Antibody variants against a DUF1659 domain-containing protein

The surface covered by this antibody Fv lay along one helix of a DUF1659 domain-containing protein from Bacillota, and took in the loops at either end and a little of the neighbouring strands. None of the binders described here was ever made or assayed; all structures and binding outcomes are computed predictions.

Target: MAVIATPVEATLQIVVQTGTGDNGRPITRTRSFRNLKTSAPDADVMEVAKALAGLQNYPVDSFRKVVEIELTEQ

Starting antibody: VH: QVQLVQSGAEVKKPGASVKVSCKGSGYTIAVHLMHWVRQAPGQRLEWIGEILALLDMIKYNQKFKGRVTLTVDISASTAYMELSSLRSEDTAVYYCARALDFIALDIWGQGTLVTVSS VL: DVVMTQSPLSLPVTPGEPASISCRSSQSLLLPNGLNLMNWYLQKPGQSPQLLIYGASTRFSGVPDRFSGSGSGTDFTLKISRVEAEDVGVYYCMQRFALEHTFGQGTKVEIK

Predicted starting complex, target first:
Amino acid sequence: MAVIATPVEATLQIVVQTGTGDNGRPITRTRSFRNLKTSAPDADVMEVAKALAGLQNYPVDSFRKVVEIELTEQ
Amino acid sequence: QVQLVQSGAEVKKPGASVKVSCKGSGYTIAVHLMHWVRQAPGQRLEWIGEILALLDMIKYNQKFKGRVTLTVDISASTAYMELSSLRSEDTAVYYCARALDFIALDIWGQGTLVTVSS
Amino acid sequence: DVVMTQSPLSLPVTPGEPASISCRSSQSLLLPNGLNLMNWYLQKPGQSPQLLIYGASTRFSGVPDRFSGSGSGTDFTLKISRVEAEDVGVYYCMQRFALEHTFGQGTKVEIK
């Protein structure tokens, strides 16, 4: 039995620092874009992510790609 | 180089629908916002909506809500605008335009005249 | 909706003379990072619009340096230092600060 792993959804996350907490640690906010095309090259995703980040003033903490994988047996 | 080529002029009756195509070449259509803008005879430019195919992000001018649908076929490098329930007031030249860094419309299609008449 | 108001709506100009077009928005177009989400377009007779200035003051690639944009927030100006015959057409300001983007009425620049 072969198990097939199929990407079914992807999310782009742009994590920004909106402040500093009482303990000196950064306060972050995550802006998520759930309908990222699963076949999109990572270079294209990064180009779009940087352009979106340029429209707001908070420092970017990180860019993340979250992929949901469906497992099936054949 | 970078080019947007739209489908040809259309003549429609009131109540019909029209679907205008906009084929992009020389760039990756999915990573740029595609805008749609129209211009009725003698009138100002009017924004219809925008789509970013990579993220399936779509925004519409509320004036057209429920009548306009924007789609992109990424493999064909083609954007589409469909406007339904046409009225004589929808007679206009319809443009597609690509956004530069999500700020400004740097490449425009040649325009598609849609005429709605009884 | 953000209303964009241009002045004048018609601007006859003698070749070689300067021209100035005003655009006023009903609300500020300035992002906290200092970027104004306001652009200028030219539509020459029988043509599609073309980008001239973006971010209120940045000339688009290939646009002659006789075109300059200025202003911030709600008041913006496009200047042509020496009008040429090829500059005739309708000039539009456009905001993309609000979710629903809007254009000004247009300023028709004509020679003579």

Residues are numbered sequentially along each chain. In the starting model, heavy-chain CDR-H1 and CDR-H3 lay on the target helix between Asp44 and Leu55, while CDR-H2 reached target Leu12, Phe33 and Leu36. Light-chain CDR-L1 covered the end of the helix and target Asn57. Each variant was compared with the parent sequence, meaning the best design up to that point.

The first variant combined heavy-chain A30L and light-chain R96T, replacing two residues with no steady hold on the target. Per the model, the pair probably enhanced recognition, and both mutations entered the parent sequence. Leu30 grazed target Lys37, Ala40 and Asp44, Thr96 made no lasting contact, and heavy-chain Leu54 left target Ala40. The new leucine may have filled space at the rim, though either mutation could have been responsible.

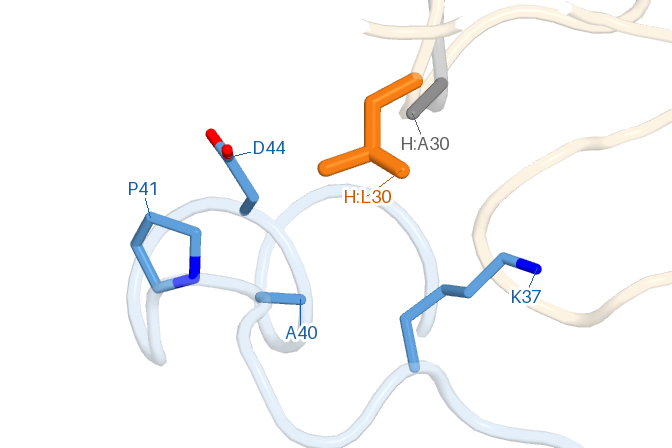
Heavy-chain A30L is shown with the old side chain in gray, the new in orange, and target Lys37, Ala40, Pro41 and Asp44 in blue. Each close-up shows one of several predicted models, with close polar atoms joined by dashes; a bond that most other predictions lack is treated as absent in the text.

Heavy-chain A53E and F102W came next. Ala53 had brushed target Lys37, and Phe102 had rested on target Val48, Ala51, Leu52 and Leu55. With both mutations, the complex was predicted to be much less stable. Glu53 formed a salt bridge with Lys37, but Trp102 kept only the two leucines, and other binder residues lost packing against target Leu12, Phe33 and Leu55. The larger ring may have unseated the interface.

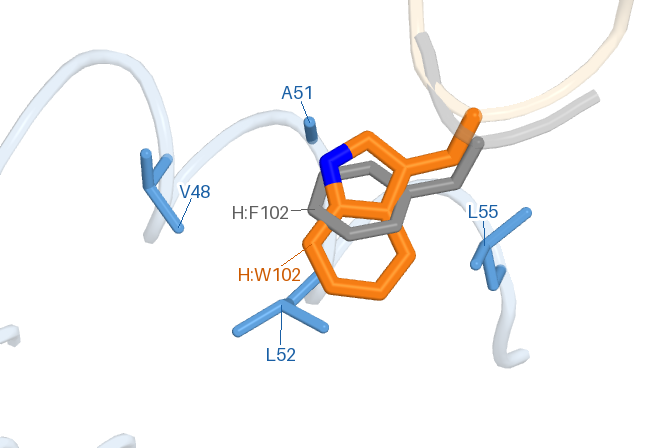
Heavy-chain F102W is shown against target Val48, Ala51, Leu52 and Leu55.

Heavy-chain F102L replaced the same ring, alongside light-chain M38L at a position without steady target contact. The computed effect on binding was essentially nil, and the parent sequence was retained. Leu102 still reached target Ala51, Leu52 and Leu55, and heavy-chain Ile103 joined it on Leu55, suggesting that this patch did not strictly require an aromatic ring.

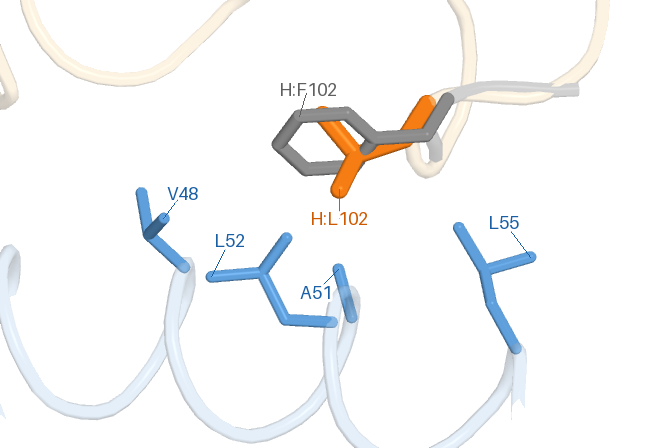
Heavy-chain F102L is shown with target Val48, Ala51, Leu52 and Leu55.

Heavy-chain D56S and light-chain L35D changed residues that had skimmed target Asn35 and Leu55, respectively. When they were introduced, predicted binding declined sharply. Ser56 hydrogen-bonded to target Lys37 and the Asn35 backbone, but light-chain Asp35 found no partner, and light-chain Leu31 came off target Leu55. A carboxylate beside that hydrophobic patch plausibly cost more than the hydrogen bonds returned.

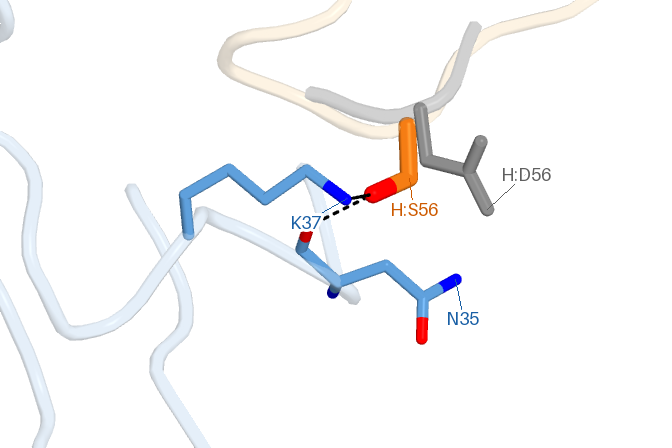
Heavy-chain D56S is shown beside target Asn35 and Lys37.

Heavy-chain L30A removed the leucine grazing the rim, while light-chain P32S replaced a proline lying against target Asn57. The resulting binder was expected to grip less firmly than the parent sequence. Ser32 gained hydrogen bonds to Asn57, but Ala30 made no steady contact, heavy-chain Leu54 lost target Val45, and light-chain Asn33 lost Asn57. This was consistent with a useful role for Leu30, without isolating it.

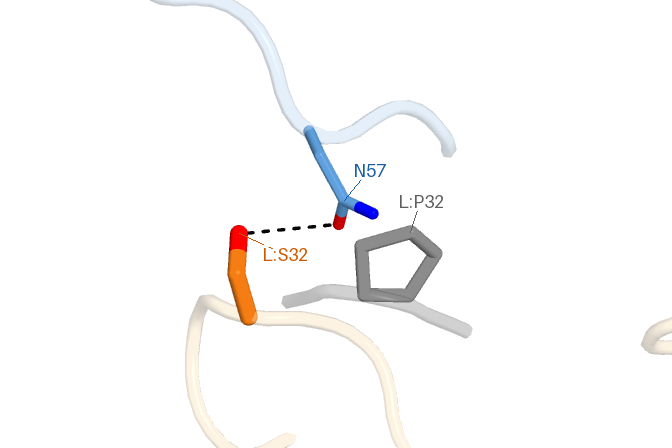
Light-chain P32S is shown next to target Asn57.

Heavy-chain L30F, alone, changed that same leucine near target Lys37, Ala40 and Asp44. By the model's account, it probably impaired recognition. Phe30 settled on Ala40, and heavy-chain Asp101 moved against target Ala51. These added contacts did not explain the decline.

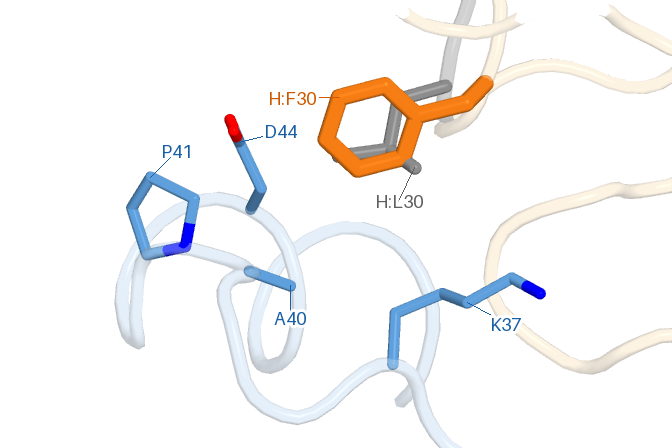
Heavy-chain L30F is shown among target Lys37, Ala40, Pro41 and Asp44.

In the next variant, heavy-chain D101E altered a residue at the edge of target Ala51, and light-chain L31D one that leaned on target Leu55. With these mutations the modelled complex was less stable. Neither new side chain engaged the target steadily. The likeliest cost was the exchange of a leucine-to-leucine contact for a charge that prefers water, although Glu101 may have contributed.

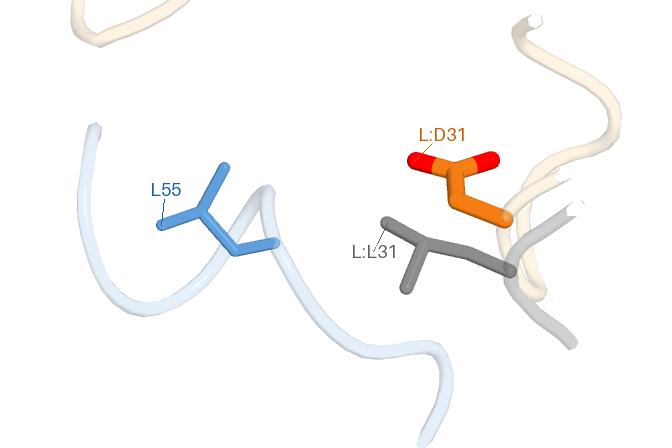
Light-chain L31D is shown with target Leu55.

Heavy-chain V31L was paired with light-chain N33H. Val31 had touched target Asp44 and Val48, while Asn33 had contacted target Asn57 and hydrogen-bonded to the Gly54 backbone. The pair did essentially nothing to predicted binding and was not kept. His33 preserved the hydrogen bond but lost Asn57, and heavy-chain Leu31 held only Asp44. New contacts may have compensated: heavy-chain Leu30 and Ala53 engaged target Lys37, and light-chain Leu37 met target Leu55.

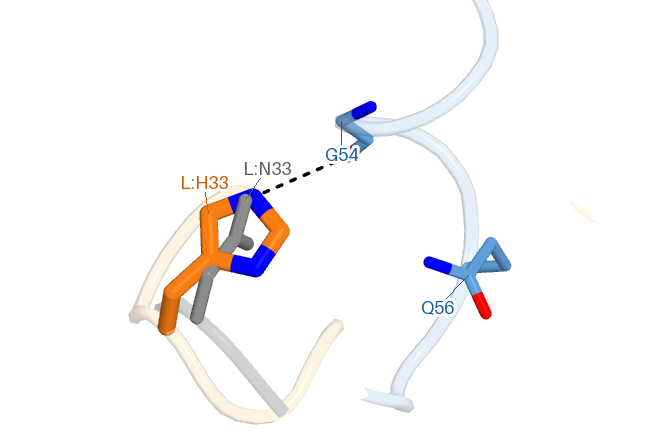
Light-chain N33H is shown near target Gly54 and Gln56, with the old binder laid onto the new pose.

Heavy-chain L30D and F102D replaced both the rim leucine and the ring lying on the target helix. When these went in, computed binding fell steeply. The antibody could not be placed reliably, so no new contacts could be read. Burying a charge among target Ala51, Leu52 and Leu55 would be costly, which made Asp102 the stronger suspect.

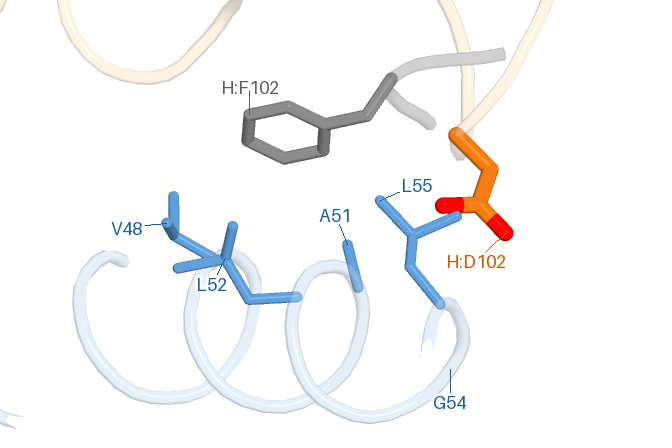
Heavy-chain F102D is shown with target Val48, Ala51, Leu52, Gly54 and Leu55, the variant being laid onto the earlier design's pose.

Heavy-chain T28N and H32K both fell in CDR-H1, where Thr28 had only brushed target Asp44 and His32 had no steady partner. They yielded a binder predicted to grip more firmly, which became the parent sequence. Asn28 hydrogen-bonded to Asp44, Lys32 formed a salt bridge with target Glu47, and heavy-chain Val31 also reached Glu47. Together, a hydrogen-bond donor and a positive charge appeared to complement the acidic edge of the helix.

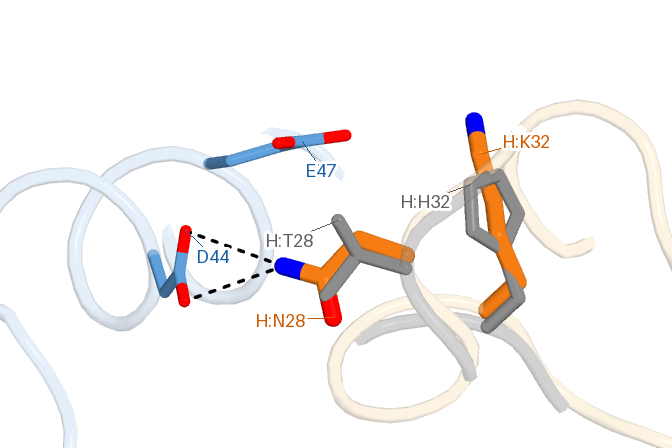
Heavy-chain T28N and H32K are shown with target Asp44 and Glu47.

Heavy-chain V31F then replaced the valine sitting on target Asp44, Glu47 and Val48. According to the model, it probably weakened recognition. Phe31 touched target Ala40, Asp44 and Val48, but the hydrogen bond from heavy-chain Asn28 and the salt bridge from Lys32 both disappeared. The ring seemed to have found room at its neighbours' expense.

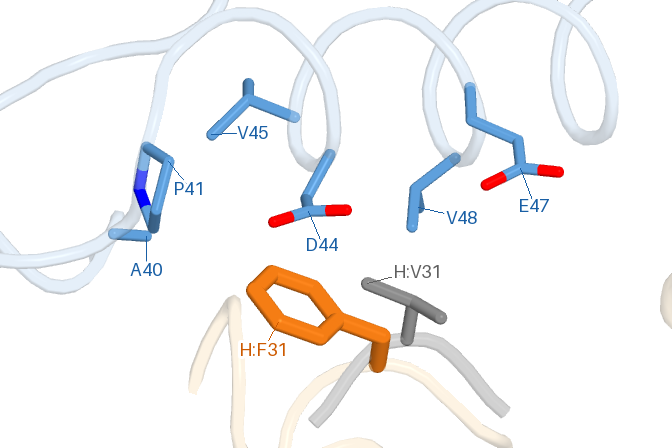
Heavy-chain V31F is shown among target Ala40, Pro41, Asp44, Val45, Glu47 and Val48.

Heavy-chain A99G changed a residue at the base of CDR-H3 that had no regular contact with the target. The complex was predicted to be more stable, and the mutation joined the parent sequence. Gly99 made no steady contact either, and light-chain Pro32 slipped off target Asn57, so the contacts offered no explanation. Glycine may have let the loop settle more comfortably.

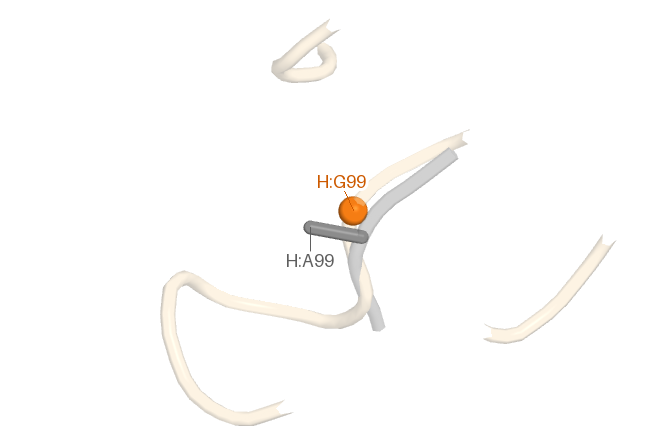
Heavy-chain A99G is shown with no target residue close enough to draw.

Heavy-chain L55D replaced the CDR-H2 leucine nestled against target Leu12, Phe33 and Leu36. Its computed effect was to reduce binding. Asp55 kept Leu36 and made a backbone hydrogen bond to target Asn35, but lost Leu12 and Phe33. Giving up this hydrophobic packing apparently outweighed the gains elsewhere, which included a salt bridge from heavy-chain Asp56 to target Lys37.

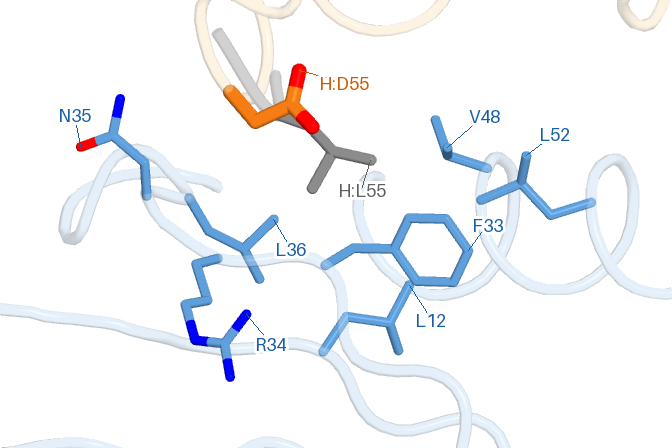
Heavy-chain L55D is shown with target residues including Leu12, Phe33, Asn35 and Leu36.

Heavy-chain V31M returned to the valine on target Asp44, Glu47 and Val48. Once it was introduced, predicted binding dropped markedly. Met31 touched the same residues, and the only loss was the contact of heavy-chain Leu30 with Asp44. A long, flexible side chain may have been costly to order, but the contacts hardly accounted for so large an effect.

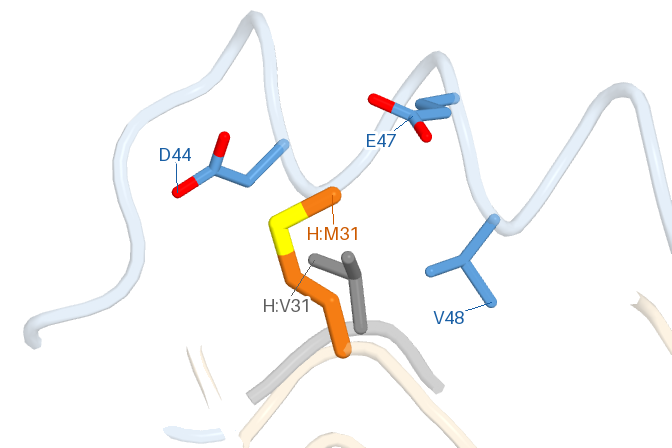
Heavy-chain V31M is shown against target Asp44, Glu47 and Val48.

Heavy-chain D56E and F102V changed an aspartate lightly touching target Asn35 and Lys37, and the ring on target Ala51, Leu52 and Leu55. This binder was expected to hold the target far less firmly. Glu56 lay against Asn35 and formed a salt bridge with Lys37, whereas Val102 reached only Leu55. Valine was probably too short to span the patch.

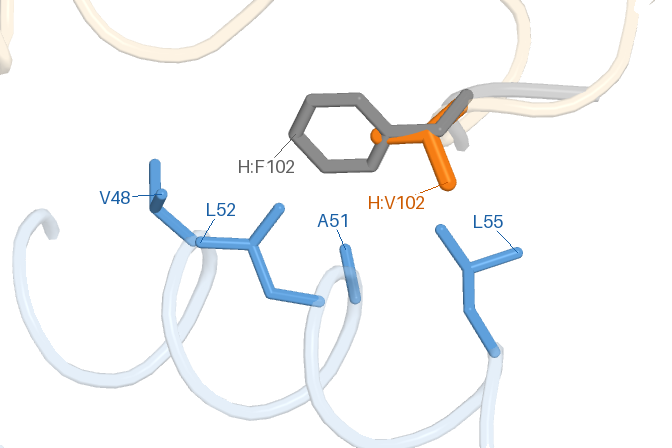
Heavy-chain F102V is shown beside target Val48, Ala51, Leu52 and Leu55.

Heavy-chain V31A and F102R altered the valine by the target's acidic edge and the phenylalanine farther along the helix. Per the model, they probably impaired recognition severely. Ala31 retained only target Asp44, and Arg102 kept target Leu52 and Leu55 but lost Ala51. Reduced packing and a charge on a nonpolar surface could both have contributed.

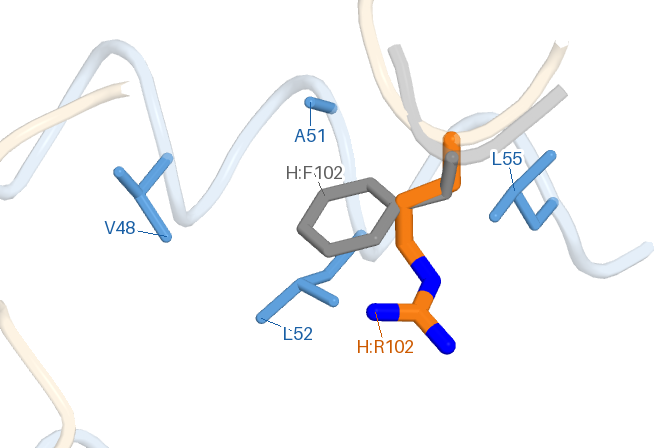
Heavy-chain F102R is shown with target Val48, Ala51, Leu52 and Leu55.

The best design overall carried heavy-chain T28N, A30L, H32K and A99G with light-chain R96T. It was predicted to bind far better than the starting antibody, and its interface was modelled with confidence.

Final antibody: VH: QVQLVQSGAEVKKPGASVKVSCKGSGYNILVKLMHWVRQAPGQRLEWIGEILALLDMIKYNQKFKGRVTLTVDISASTAYMELSSLRSEDTAVYYCARGLDFIALDIWGQGTLVTVSS VL: DVVMTQSPLSLPVTPGEPASISCRSSQSLLLPNGLNLMNWYLQKPGQSPQLLIYGASTRFSGVPDRFSGSGSGTDFTLKISRVEAEDVGVYYCMQTFALEHTFGQGTKVEIK

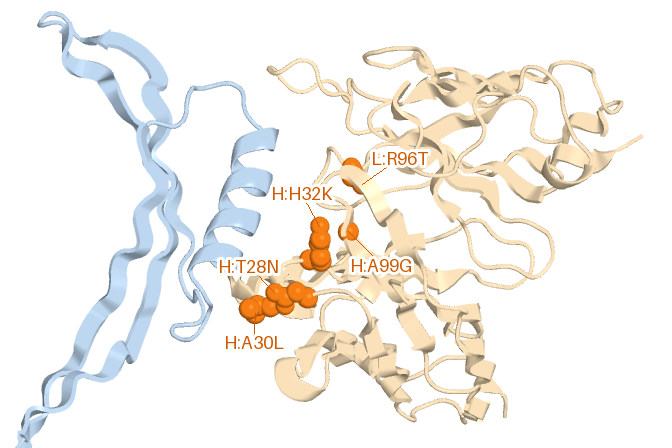
The whole final complex is shown with the target in pale blue, the binder in pale orange, and side chains that differ from the start as orange spheres.

Against this target, the predictions favored a hydrophobic centre with closely fitted side chains. Heavy-chain Phe102 covered target Ala51, Leu52 and Leu55, and among its replacements, all made alongside other mutations, only leucine kept pace. Heavy-chain Leu54, Leu55 and Met57 covered the patch around target Phe33 and Leu36, with a backbone hydrogen bond from Leu54 to target Lys37. Light-chain Leu31 supplied a nonpolar partner for target Leu55, and light-chain position 33 a hydrogen bond to the target Gly54 backbone. Near target Asp44 and Glu47, the preferred heavy-chain arrangement was a polar Asn28 and a positive Lys32 flanking Leu30 and a compact Val31. Glycine was favored over alanine at heavy-chain 99.

The predictions argued against phenylalanine at heavy-chain 30 or 31, methionine at 31 and aspartate at 55. Less directly, from paired mutations, they disfavored short, oversized or charged residues at heavy-chain 102 and aspartate at light-chain 31 or 35. Added hydrogen bonds and salt bridges did not rescue predicted binding in variants that gave up this hydrophobic packing.